# Tuning a minibinder against a PTS sugar transporter subunit

The target was PTS sugar transporter subunit IIB from Lactobacillus.

Target sequence: MRVLLSCGGKMSSSQLAEYIEDAAKKRNIDDIKVDATSIDAIEDDIQNANYDLVLLAPQVSYRADYIRKEYLDSKNIPLKLIKGSLYNPIHANELLDDIIKFKEKGEEQK

Starting binder sequence: MSEKIREIAKEKIEELAKLDERTNPNYSYGIFRDKYDGEYYLALKYYDKDGNFQEWLFPVEYEDIIN

Every structure and every change in binding described here came from computation, and none was measured.

## The third strand and the first helix

We began with E39Q, Q54M and L57F, a variant thought to leave the binder about as able to bind the target. The binder's Gln54 had hydrogen-bonded to target Ser12 and rested against Gln15; methionine traded that bond for packing on target Met11. Binder Phe57 kept leucine's contacts, including the backbone bonds to target Tyr87 and Asn88, and also reached Gln59. Binder position 39 lost a faint touch on target Lys83, while binder Glu55 gained a salt bridge to target Lys10. Gains and losses may have cancelled, and the starting sequence remained the baseline.

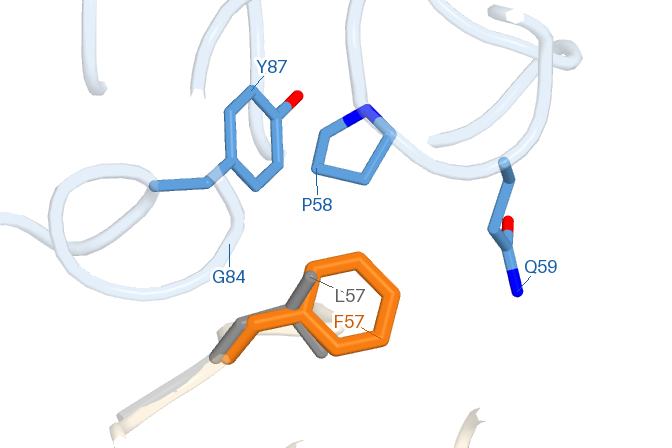
L57F beside target Pro58, Gln59, Gly84 and Tyr87, with the old side chain gray, the new one orange and the target's residues blue. These views use one predicted model apiece and draw its polar contacts as dashes; the discussion ignores those that don't recur across predictions.

What we modeled next was E15R, L19V and D34G, and it appeared to impair binding. In the binder's helix, Arg15 lay against target Ile90 as glutamate had, but the shorter Val19 left target Pro89 for Tyr19. Binder Gly34 lost aspartate's slight contact with target Pro58 and Ser61. Uncovering the nonpolar Pro89 was one plausible cost, and we kept none of these mutations.

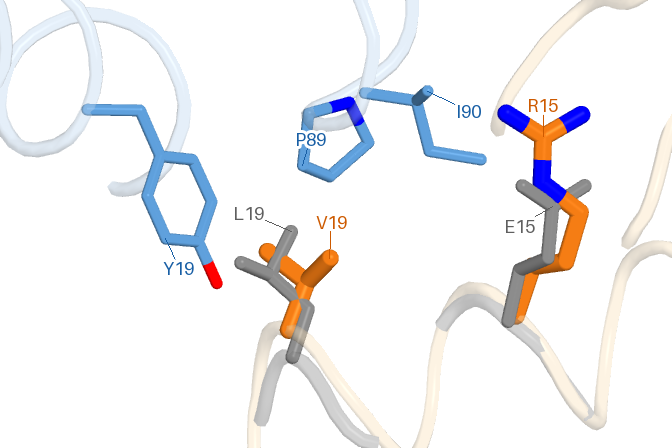
L19V and E15R with target Tyr19, Pro89 and Ile90.

## Across the binder's sheet

Under K45E, predicted affinity held roughly steady. Lys45, on the binder's second strand, had no stable contact with the target, and glutamate only grazed target Lys10. The opposite charges perhaps met too loosely to help, so the baseline stood.

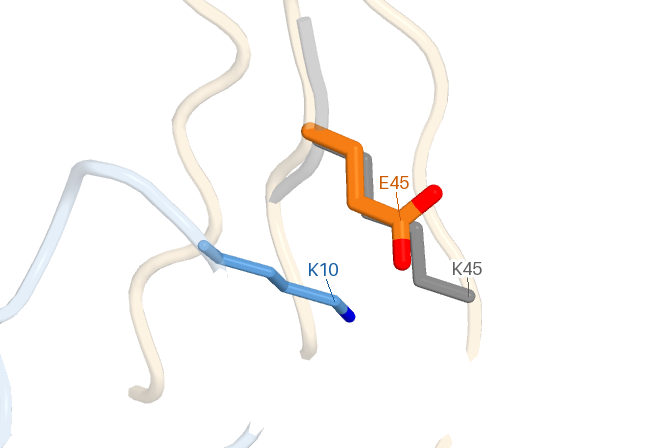
K45E near target Lys10.

The R33V variant was thought to leave the binder better able to bind. Neither arginine nor valine at this first-strand position touched the target steadily, so contacts did not explain the gain. Valine's branched side chain generally suits a beta strand and may have steadied the sheet. This design became the baseline.

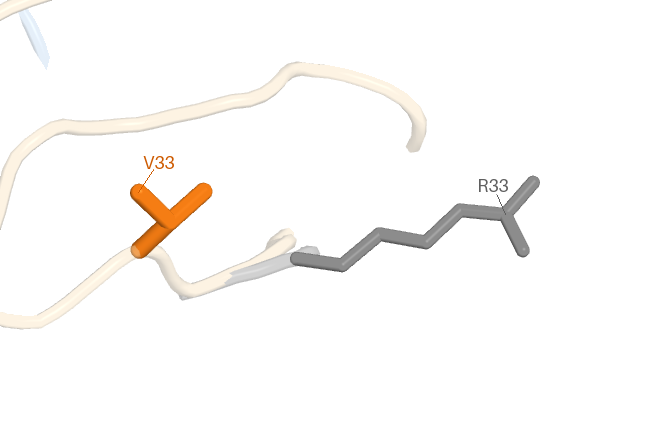
R33V, with the old binder laid onto the new pose and no target residue near enough to draw.

With D37F, L57H and F58L, modeled binding appeared to be severely impaired. In the baseline, binder Asp37 had hydrogen-bonded to target Ser61. Binder Leu57 had nestled against target Pro58, Gly84 and Tyr87, and binder Phe58 against target Asn88 and Ile90. The variant could not be placed reliably on the target, so its contacts were unknown. A polar histidine and a smaller leucine may have spoiled this largely nonpolar fit, though no single mutation could be blamed. We dropped all three.

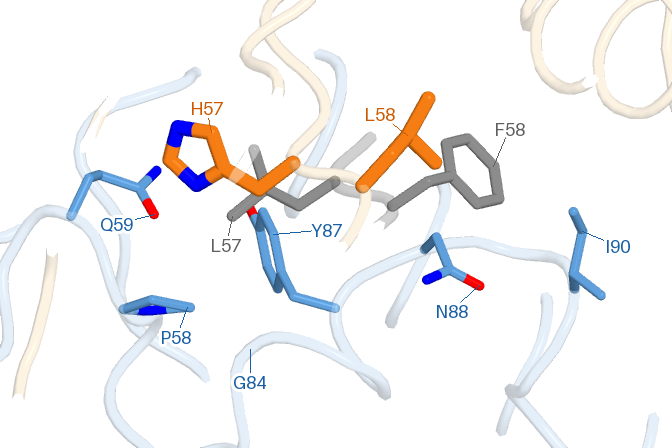
L57H and F58L with target Pro58, Gln59, Gly84, Tyr87, Asn88 and Ile90.

Under Q54N, computed affinity stayed about level. Binder Gln54 had packed against target Gln15 and hydrogen-bonded to its backbone; asparagine, one carbon shorter, only brushed target Ser12 and Gln15. Binder Asp48 also lost its bond to target Gln15. These polar contacts seemed dispensable here, and the baseline was unchanged.

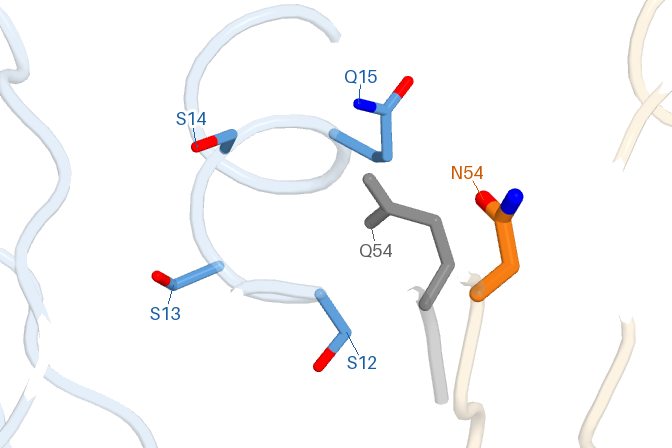
Q54N beside target Ser12, Ser13, Ser14 and Gln15.

The I5L, A43V and Y47K variant was predicted to bind the target better. Position 5 sat in the binder's helix and the others on its second strand, all without steady target contact before or after. Binder Asn52 even lost its packing on target Met11. Any benefit was presumably indirect, perhaps through the binder's own fold, and all three mutations entered the baseline together.

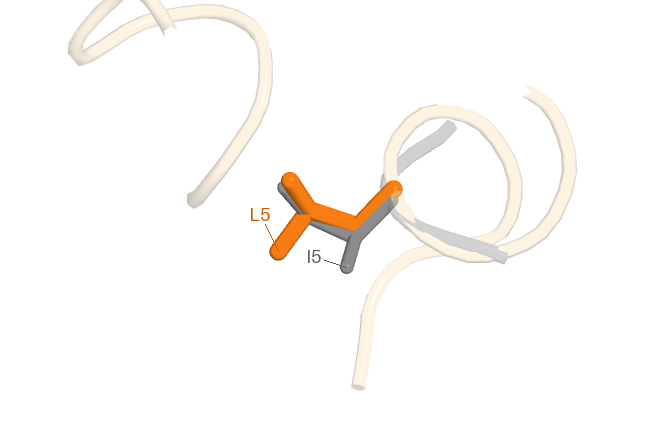
I5L, with no target residue near enough to draw.

## The helix and the loop beyond it

We then modeled K4R with T23V, which appeared to weaken binding. The binder's helical position 4 stayed clear of the target, and in its loop, valine lost threonine's light touch on target Tyr19 and Pro89. Neighboring binder Arg22 lost its packing on target Tyr19 and its salt bridge to target Asp22, while binder Phe32 and Tyr36 gained packing elsewhere. These mixed shifts gave no clear cause, and the pair was set aside.

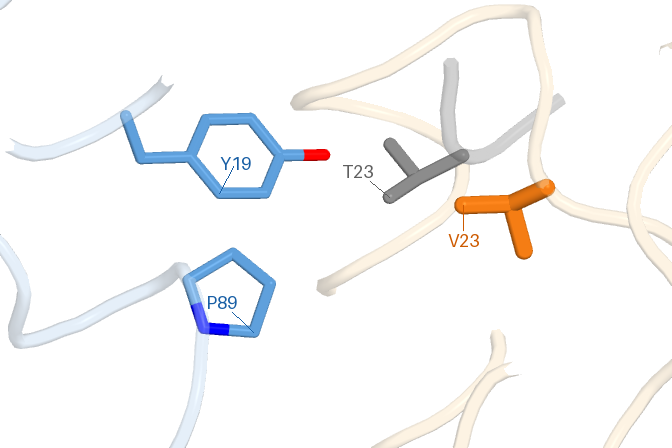
T23V near target Tyr19 and Pro89.

Under K18E and Q54N, predicted affinity went down. Binder Asn54 still lay against target Gln15 but lacked glutamine's bonds to the backbone of target Ser13 and Gln15, and binder Glu55 stopped packing on target Gln59. The binder's helical position 18 made no steady contact with either charge. Since Q54N alone had been neutral on an earlier baseline, the charge reversal was a suspect, though an unproven one. Neither mutation was kept.

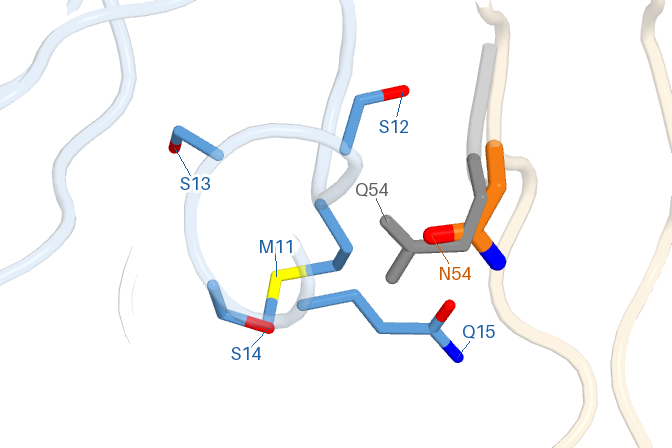
Q54N with target Met11, Ser12, Ser13, Ser14 and Gln15.

The I13L, S28D and K45E variant was thought to leave the binder far less able to bind. Binder positions 13, in the helix, and 28, in a loop, had no lasting target contact in either form, and binder Glu45 again just grazed target Lys10. Binder Arg22 let go of target Tyr19 and Asp22, while new hydrogen bonds reached target Ser12 and Ser61. Little of this accounted for so large a drop, and the baseline stayed.

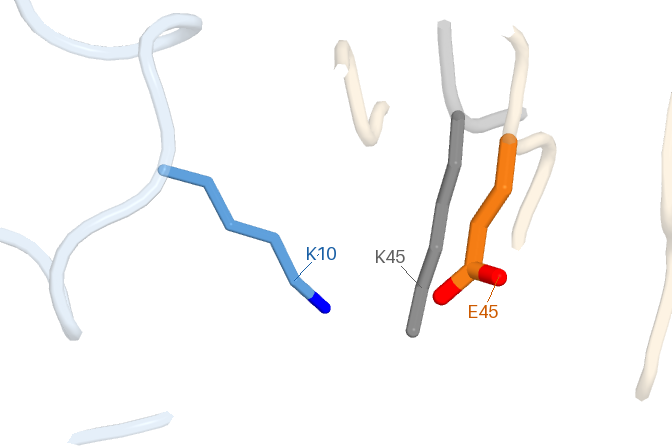
K45E and target Lys10.

## The second and third strands

What we modeled next was K45E alone, and it appeared to impair binding greatly. Binder Glu45 made the same glancing contact with target Lys10, while binder Arg22 and Asp48 both lost contact with target Gln15. This mutation had been neutral in the starting sequence, so its effect seemed to depend on the mutations adopted since, in a way the contacts left unclear. It might also have explained much of the previous design's decline. We retained Lys45.

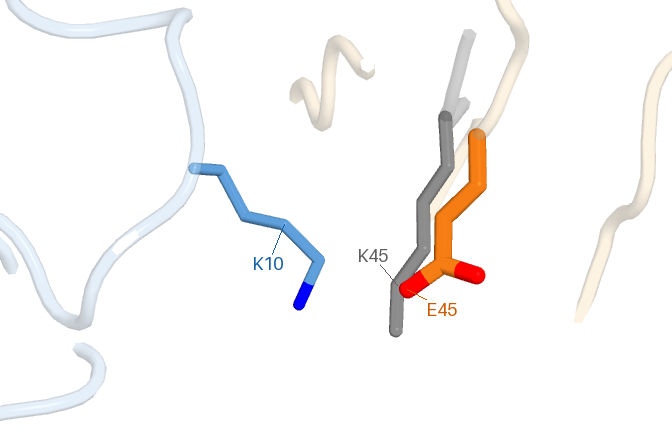
The single mutation K45E next to target Lys10.

Under E55R, computed affinity fell sharply. Glu55, on the binder's third strand, had packed against target Gln59 and hydrogen-bonded to it. Arginine did neither, making only a backbone bond to target Ser12, and binder Gln54 lost its bond to the backbone of target Gln15. Glutamate can accept a hydrogen bond from a glutamine amide, whereas arginine's side chain is a donor and may also have been repelled by target Lys10. Glu55 stayed.

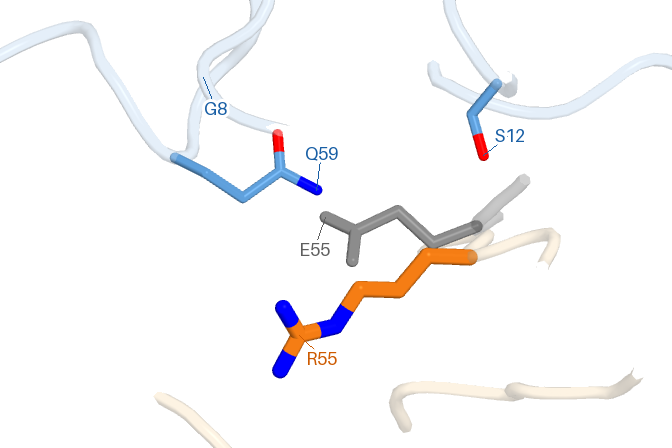
E55R among target Gly8, Ser12 and Gln59.

The D48P variant was expected to leave the binder much less able to bind. Asp48, on the binder's second strand, had hydrogen-bonded to target Gln15. Proline made no steady contact, and binder Arg22 and Gln54 also lost interactions with that target glutamine. The Asp48 bond had vanished harmlessly under Q54N, so a likelier cause was proline itself, whose rigid ring and missing backbone NH can distort a strand. We did not keep it.

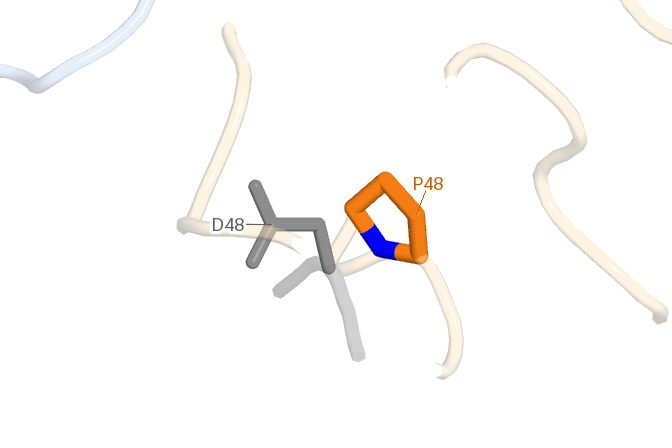
D48P, with the old binder laid onto the new pose and no target residue near enough to draw.

## Around target Gln15, Tyr19 and Pro89

Modeling L19I with R22Q suggested greatly impaired binding. Binder Ile19 kept leucine's packing on target Pro89 and Ile90 and added target Tyr19. In the binder's loop, Arg22 had lain against target Gln15 and Tyr19 and formed salt bridges with target Glu18 and Asp22; neutral glutamine lost the bridges and scarcely reached the other two. Removing a positive charge beside acidic residues could have hurt, as could isoleucine's branching within a helix. The baseline was retained.

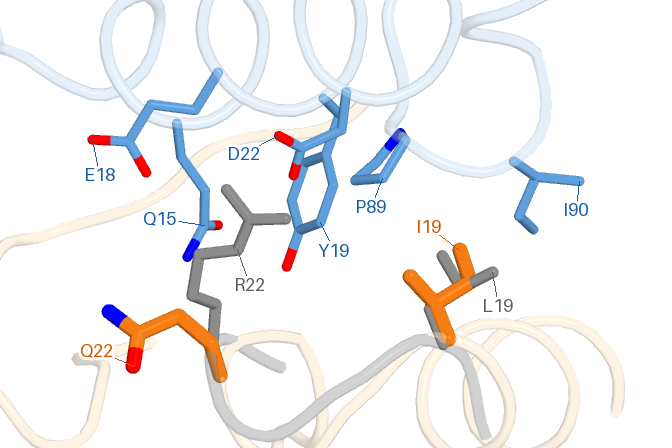
L19I and R22Q with target Gln15, Glu18, Tyr19, Asp22, Pro89 and Ile90.

Under T23V and Q54N, predicted affinity went up. Binder Val23 gave up the faint contact with target Tyr19 and Pro89, and binder Asn54 lost glutamine's bonds to the target backbone, only skimming target Gln15. Binder Asn52 now packed against that glutamine, while binder Arg22 stopped packing on it and on target Tyr19. Binder Asp20 no longer sat near the like-charged target Asp22, but that relief had also occurred in poorer designs. Each mutation had appeared in a weaker design with another partner, and the contacts did not settle why this pairing helped. It became the baseline.

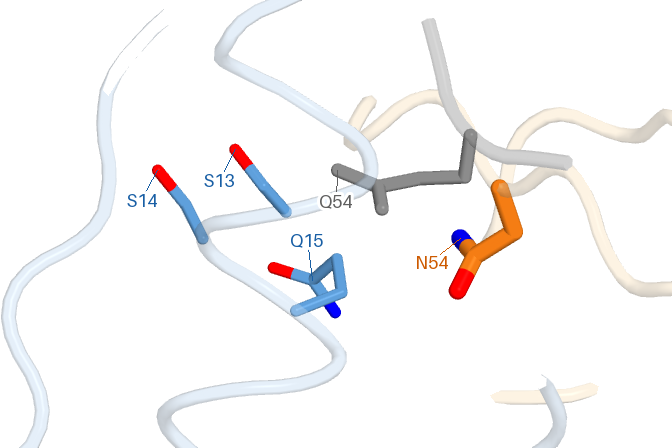
Q54N alongside target Ser13, Ser14 and Gln15.

The E15M and Y41L variant was thought to leave the binder less able to bind. Binder Met15 packed against target Ile90, and binder Leu41, on the second strand, against target Gly84, just as their predecessors had. Binder Asn52 lost target Gln15, while new hydrogen bonds reached target Gln15 and Ser85. A flat aromatic ring may cover the backbone at a glycine better than leucine does, but the design did not isolate that mutation. We kept neither.

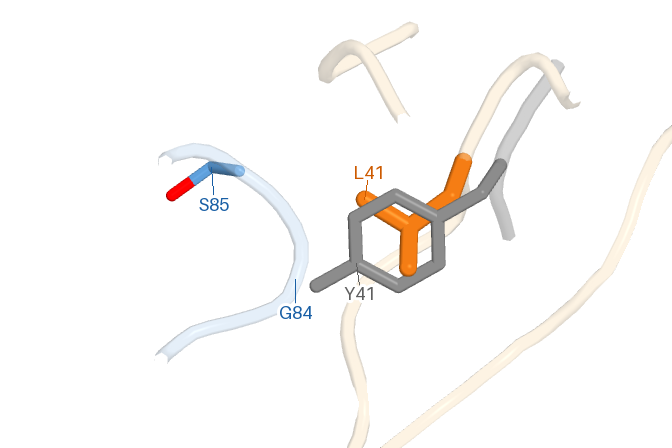
Y41L next to target Gly84 and Ser85.

What we modeled then was Y41S, N54Y and W56L, and it appeared to impair binding severely. Binder Trp56 had spread across target Gln15, Leu16, Tyr19, Tyr87, Asn88 and Pro89; leucine reached only Asn88 and Pro89. Binder Ser41 hardly met target Gly84 and Ser85, while binder Tyr54 gained packing on target Met11 and Gln15. Losing the broad tryptophan ring was the likeliest cost, though the tyrosine lost at position 41 may have contributed. The baseline held.

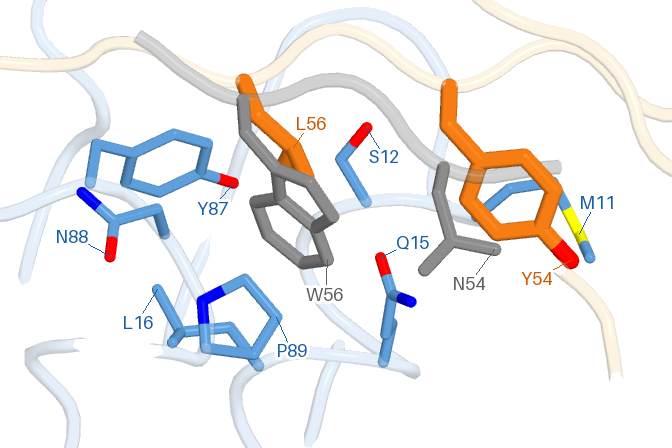
W56L and N54Y with target Met11, Ser12, Gln15, Leu16, Tyr87, Asn88 and Pro89.

## The whole interface

The best design carried I5L, T23V, R33V, A43V, Y47K and Q54N. It was predicted to bind far better than the starting binder, with a confidently modeled interface.

Final binder sequence: MSEKLREIAKEKIEELAKLDERVNPNYSYGIFVDKYDGEYYLVLKYKDKDGNFNEWLFPVEYEDIIN

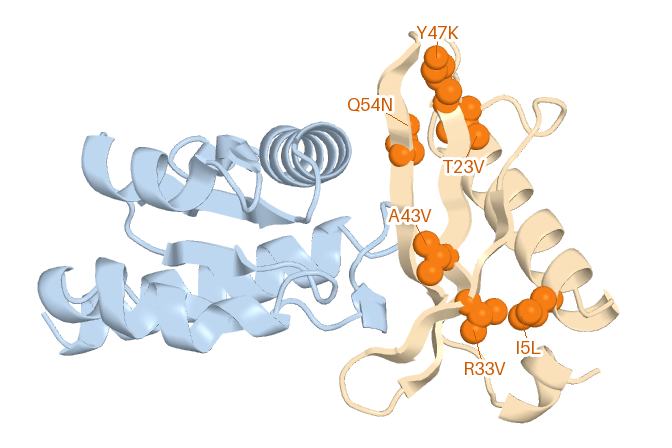
The final complex, with the target pale blue, the binder pale orange and the side chains that differ from the start as orange spheres.

So what did this target want? The predictions favored keeping the binder's third strand as the center of the interface. That meant a large aromatic, Trp56, between target Leu16 and Pro89; a nonpolar Leu57, with its backbone bonded to target Tyr87 and Asn88; and Phe58 against target Asn88 and Ile90. Phenylalanine seemed tolerable at position 57, although positions 56 to 58 were only changed in combinations. Binder Glu55 supplied a hydrogen bond to target Gln59.

Around this center, the favored design kept binder Leu16 and Leu19 over target Pro89, aromatic binder Tyr41 on target Gly84, and positive binder Arg22 opposite target Glu18. Binder position 54 was more permissive, and its hydrogen bonds were not required.

The predictions argued against arginine at binder position 55, proline at 48 and, in the improved background, glutamate at 45. Less directly, they disfavored shrinking the binder's aromatics at 41, 56 and 58. The predicted gains came from positions that mostly had little or no target contact, such as binder Val33, suggesting that this target favored an intact binding face supported by changes around it.